Engineer: The target is Sulfite reductase, dissimilatory-type subunit gamma, from Candidatus Aminicenantes bacterium ADurb.Bin147: MPLKTYGNTTVDVDAEGYLTDFSQWTRTVAEAIAAEEGFAALGPAHWKVIEFMQKEYKENGQVPSIRRLNKSGVASTKELYELFPGGPAKKAARIAGLKKPEGCV

The starting nanobody, numbered sequentially: QVQLVESGGGLVQPGRSLRLSCAASGYTLGDHVTAWYRQAPGKQRELVASISIFDITDYADSVKGRFTISRDNGKNTVYLQMNSLKPEDTAVYYCNVFAEDYWGQGTQVTVSS

Analyst: All structures and changes in binding here are predictions, not measurements.

Engineer: The first step gives the binder lysine in place of Asp31, valine in place of Ile56 and phenylalanine in place of Asp58. What happens?

Analyst: Binding is far less likely, by the model, so the start remains the current lead. Asp31 forms a salt bridge with target Lys55, which lysine might repel. With no reliable pose, though, no single mutation can be blamed.

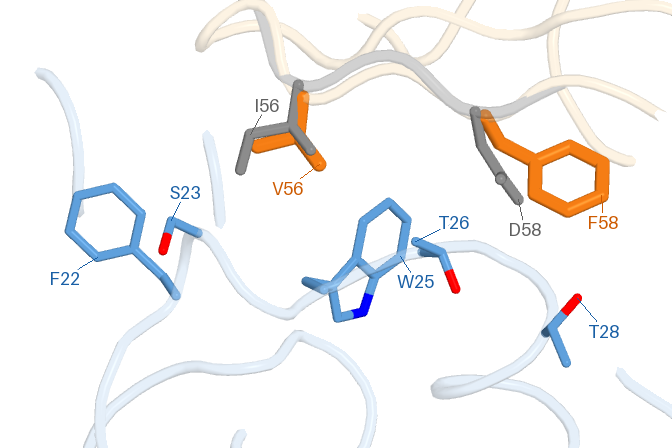
Binder Val56 and Phe58 overlaid on the earlier pose near target Phe22 and Thr26, with old side chains gray, new ones orange and target residues blue. Each close-up shows one of several predicted models, with close polar atoms joined by dashes; the description keeps to bonds found in a majority of the models.

Engineer: And threonine in place of Ser52, in CDR2?

Analyst: The model finds it about as likely to bind, so serine stays. Threonine keeps the contact with target Trp25 and adds Phe22, to no evident benefit.

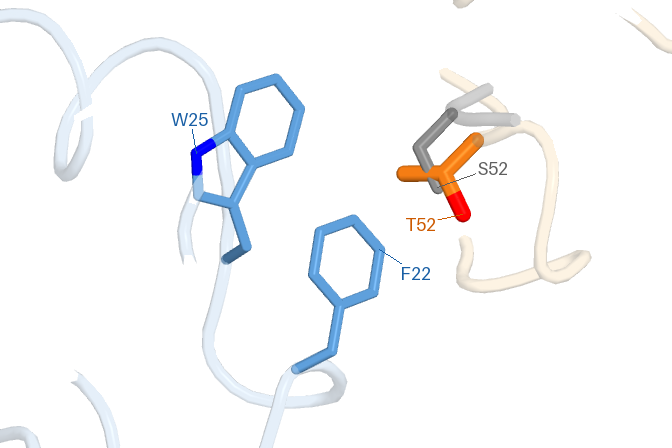
Threonine in place of Ser52, beside target Phe22 and Trp25.

Engineer: What about threonine in place of Val33, in CDR1?

Analyst: Predicted binding is essentially unchanged, and valine stays. Packing against target Trp25 and Glu51 goes, but the backbone hydrogen bond to Glu51 survives, suggesting that valine's side chain contributes little.

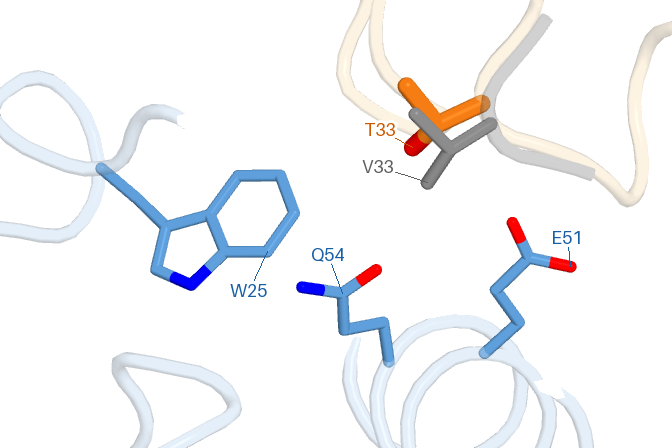
Threonine in place of Val33, near target Trp25 and Glu51.

Engineer: Suppose the binder takes glutamate in place of Asp31, glycine in place of Val33 and proline in place of Ile53.

Analyst: That design is more likely to bind, by the model, and becomes the current lead. Glu31 lacks the salt bridge to target Lys55, Gly33 keeps the backbone bond to Glu51, and Pro53 retains contact with Glu51 but loses the backbone bond to Lys58.

Elsewhere, binder Asp58 gains hydrogen bonds to target Thr28, and binder Ile56 reaches target Trp25 as Ser52 loosens from it. Glycine and proline alter backbone flexibility and may let the loops settle differently, but the mutations' effects can't be separated.

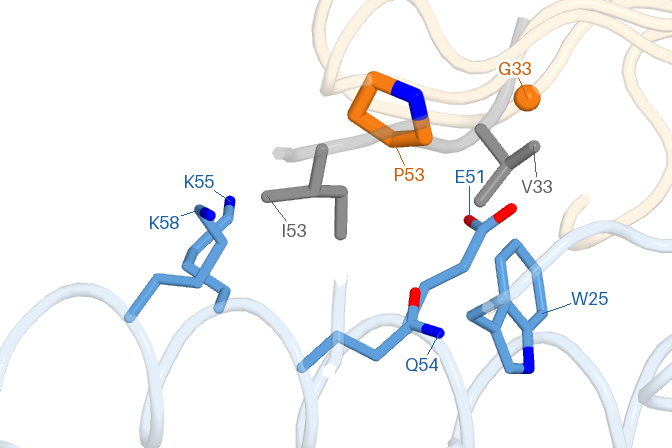
Proline in place of Ile53 and glycine in place of Val33, near target Trp25, Glu51 and Lys58.

Engineer: How about methionine in place of Phe54, serine in place of Asp58 and methionine in place of Phe98?

Analyst: The model makes binding far less likely, so all are dropped. It offers no dependable pose. The binder gives up aromatic rings against the target's helices and the aspartate bonded to target Arg27 and Thr28, and any of these losses could matter.

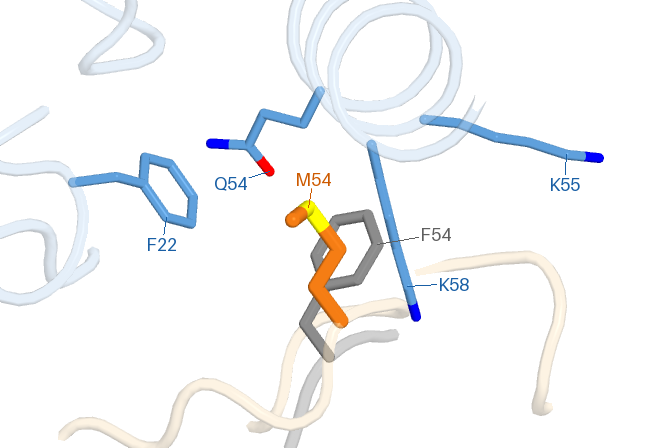
Methionine in place of Phe54, near target Gln54, Lys55 and Lys58.

Engineer: What does threonine in place of Ser52 do in the current lead?

Analyst: Here the binder is more likely to bind, by the model, and the mutation is carried forward. Serine now only grazes target Trp25, whereas threonine rests against it. Its extra methyl group plausibly fills a gap absent from the starting design, where serine already reaches that tryptophan.

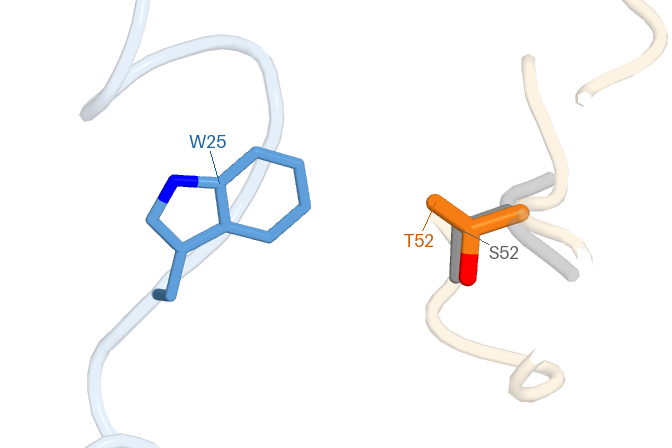
Threonine in place of Ser52, beside target Trp25.

Engineer: And phenylalanine in place of that Thr52?

Analyst: Binding becomes less likely in the model, so threonine stays. The ring touches target Trp25 and adds Arg27 and Trp47, but binder Phe54 loses target Gln54 and Lys55. The bulk may displace the neighbouring part of CDR2.

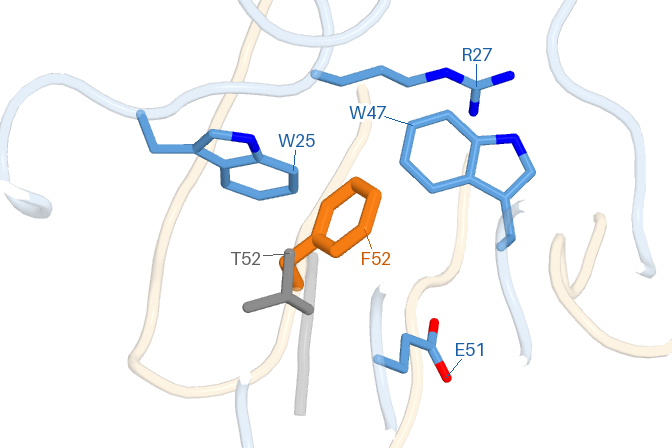
Phenylalanine in place of Thr52, among target Trp25, Arg27 and Trp47.

Engineer: The next step gives the binder serine in place of Glu31, tryptophan in place of Ala99 and methionine in place of Asp101.

Analyst: It is far less likely to bind, by the model, and is set aside. In CDR3, Ala99 sits against target Trp47 and Lys48, and Asp101 against Pro44. Tryptophan may be too large there, but without a trustworthy pose or separate mutations that is a guess.

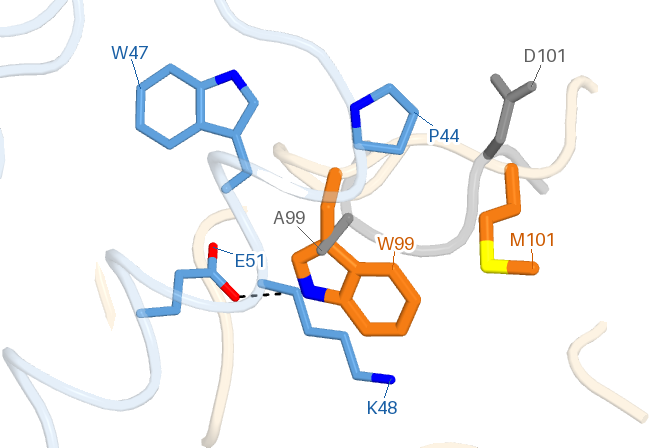
Tryptophan in place of Ala99 and methionine in place of Asp101, near target Pro44, Trp47 and Lys48.

Engineer: What about leucine in place of Ile56, in CDR2?

Analyst: The predicted chance of binding falls sharply, so isoleucine stays. Leucine keeps target Phe22 and Trp25 but trades Thr26 for Ser23. Binder Asp58 loses its bond to the backbone of target Arg27, and framework Leu47 also leaves that arginine. Leucine is equally large and hydrophobic, so its different branching probably shifts the fit.

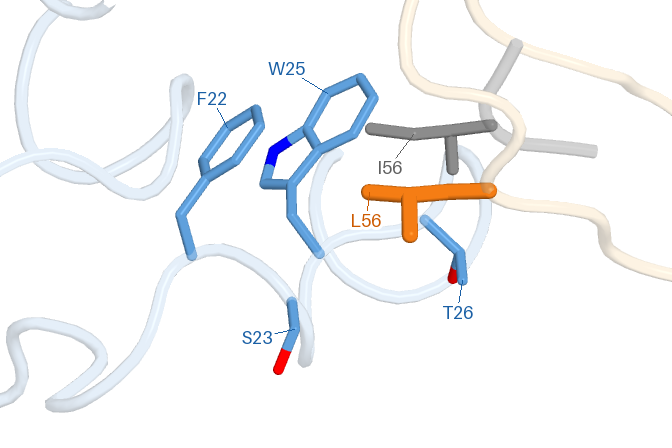
Leucine in place of Ile56, near target Phe22, Ser23, Trp25 and Thr26.

Engineer: And histidine in place of Ser50, also in CDR2?

Analyst: By the model, binding is far less likely, and serine is retained. It only brushes target Arg27, so its contacts don't explain the loss. The variant can't be placed with confidence, and perhaps there is no room for a ring.

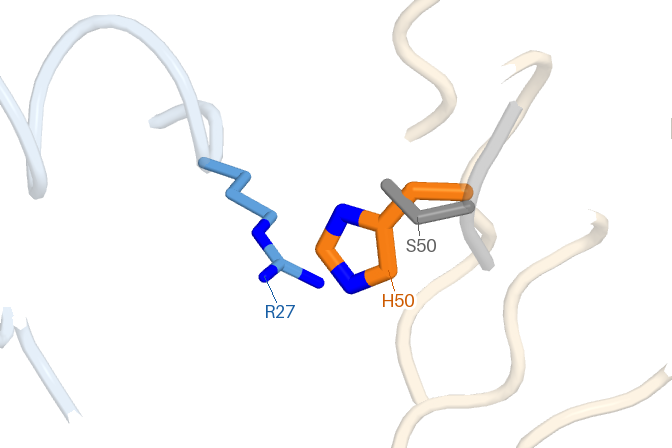
Histidine in place of Ser50, near target Arg27.

Engineer: How does glutamate in place of the binder's Asp58 fare?

Analyst: It is much less likely to bind in the model, so aspartate stays. Glutamate still hydrogen-bonds to target Thr28 but misses the Arg27 backbone. Binder Leu47 also loses target Arg27, and Ile56 loses Trp25. Since the charge is the same, the extra length is the likely problem.

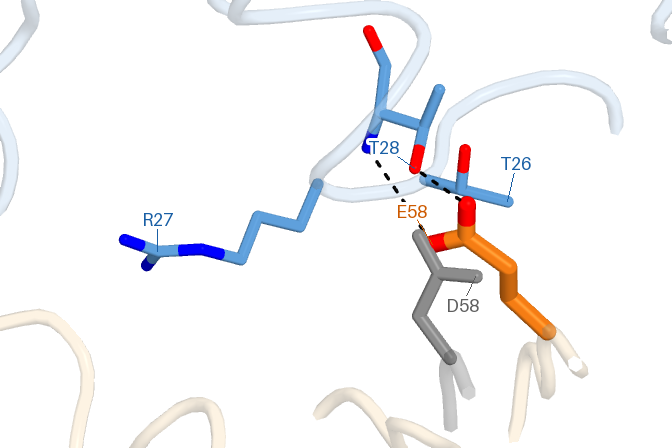
Glutamate in place of Asp58, beside target Thr26, Arg27 and Thr28.

Engineer: Suppose CDR2 takes tryptophan in place of Ser50, isoleucine in place of Thr52 and glutamine in place of Asp58.

Analyst: The model rates binding far less likely, and the current lead stands. No convincing pose emerges. Bulk at position 50 and length at 58 echo the single mutations facing target Arg27, while isoleucine's own effect is unknown.

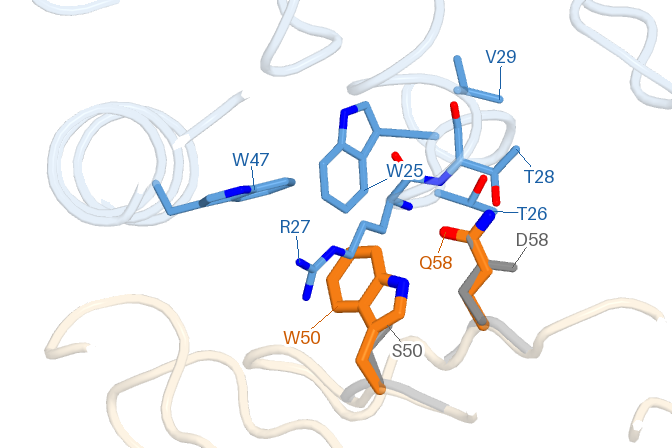
Binder Gln58 and Trp50 overlaid on the earlier pose, near target Trp25, Arg27 and Thr28.

Engineer: What about glycine in place of Ser50, glutamate in place of Asp58 and arginine in place of Phe98?

Analyst: This binder is far less likely to bind, by the model, and is discarded. Its pose is uncertain. Glutamate is already costly alone, and arginine would replace a ring lying against target Arg27 and Trp47 with a charge that Arg27 could repel.

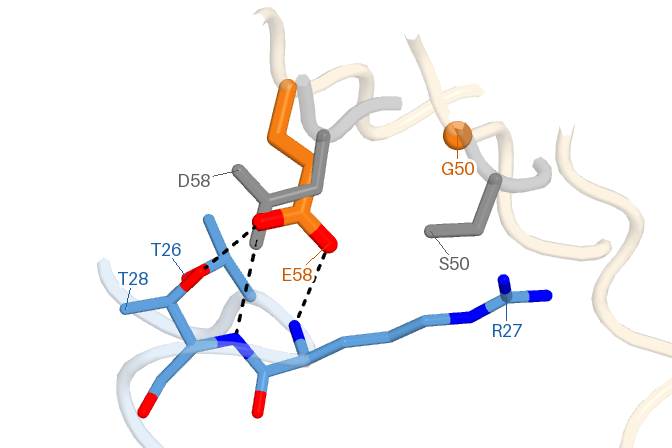
Glutamate in place of Asp58 and glycine in place of Ser50, near target Arg27 and Thr28.

Engineer: Then take lysine in place of Pro53, arginine in place of Ile56 and aspartate in place of Phe98.

Analyst: Modelled binding becomes far less likely, so none is kept. There is no firm pose to inspect. Charges replace the binder's hydrophobic contacts with target Phe22, Trp25 and Trp47, and burying charge is generally expensive, which may contribute.

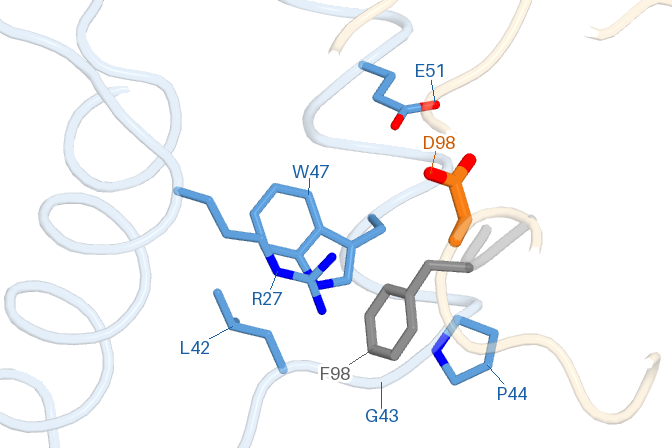
Aspartate in place of Phe98, overlaid on the earlier pose near target Arg27 and Trp47.

Engineer: And arginine in place of Gly33, in CDR1?

Analyst: The model finds it far less likely to bind, so glycine stays. Glycine, valine and threonine all allow the backbone bond to target Glu51. Arginine yields no reliable pose, perhaps because its long, charged side chain prevents that close approach.

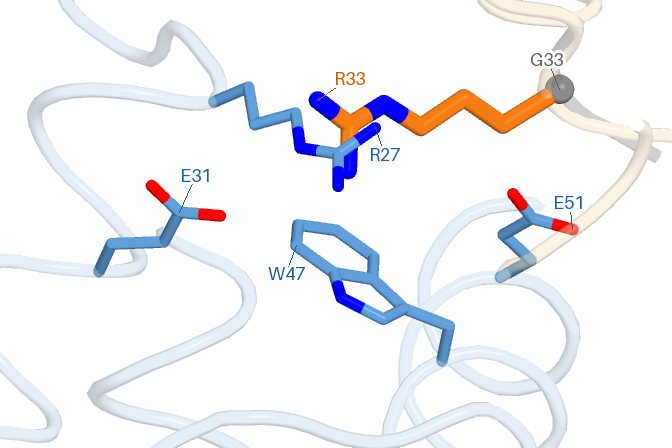
Arginine in place of Gly33, overlaid on the earlier pose near target Trp47 and Glu51.

Engineer: What if the binder has tyrosine in place of Glu31, tryptophan in place of Phe54 and valine in place of Ala99?

Analyst: It is about as likely to bind, by the model, so the current lead holds. Tyr31, like glutamate, only skims target Glu51. Trp54 keeps target Gln54, Lys55 and Lys58, and Val99 keeps Trp47 and Lys48. Binder Glu100 loses its salt bridge to target Lys48 and Asp101 leaves Pro44, so those contacts are either minor or compensated.

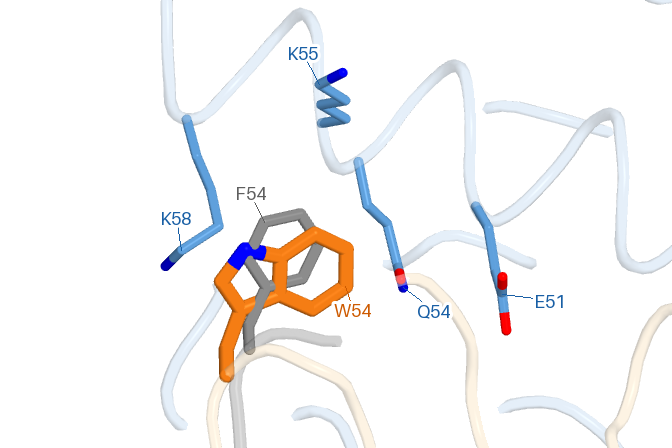
Tryptophan in place of Phe54, near target Gln54, Lys55 and Lys58.

Engineer: Which design is best overall?

Analyst: The one carrying Glu31, Gly33, Thr52 and Pro53. By the model it is far more likely to bind than the start, with a moderately confident interface: QVQLVESGGGLVQPGRSLRLSCAASGYTLGEHGTAWYRQAPGKQRELVASITPFDITDYADSVKGRFTISRDNGKNTVYLQMNSLKPEDTAVYYCNVFAEDYWGQGTQVTVSS

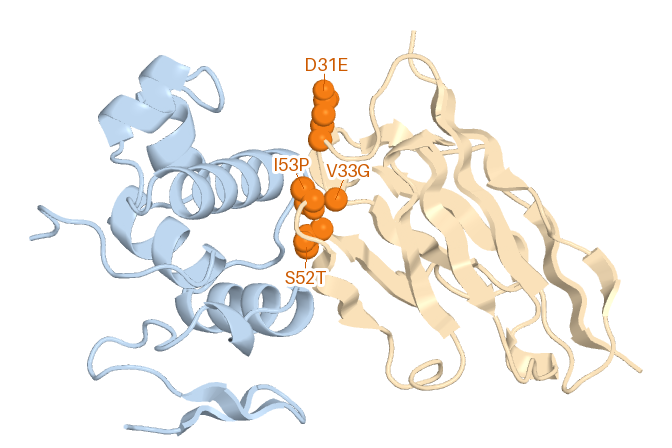
The final complex, with the target pale blue, the binder pale orange and side chains that differ from the start as orange spheres.

Engineer: So what does this target want from a binder?

Analyst: The predictions favor a precise CDR2 fit along the target from Phe22 to Thr28. That means compact Thr52 against Trp25, branched Ile56 across Phe22, Trp25 and Thr26, and short Asp58 hydrogen-bonding to Thr28 and the Arg27 backbone.

The favored designs also keep an aromatic ring at binder position 54 against target Gln54, Lys55 and Lys58, Phe98 against target Arg27 and Trp47, and a small residue at 99. Binder His32 and the backbone of a small residue 33 hydrogen-bond to target Glu51.

The predictions argue against bulk at binder positions 33, 50 and 52, and against even the conservative leucine at 56 or glutamate at 58. Charge at 56 or 98 also looks unfavorable, though that rests only on combined mutations.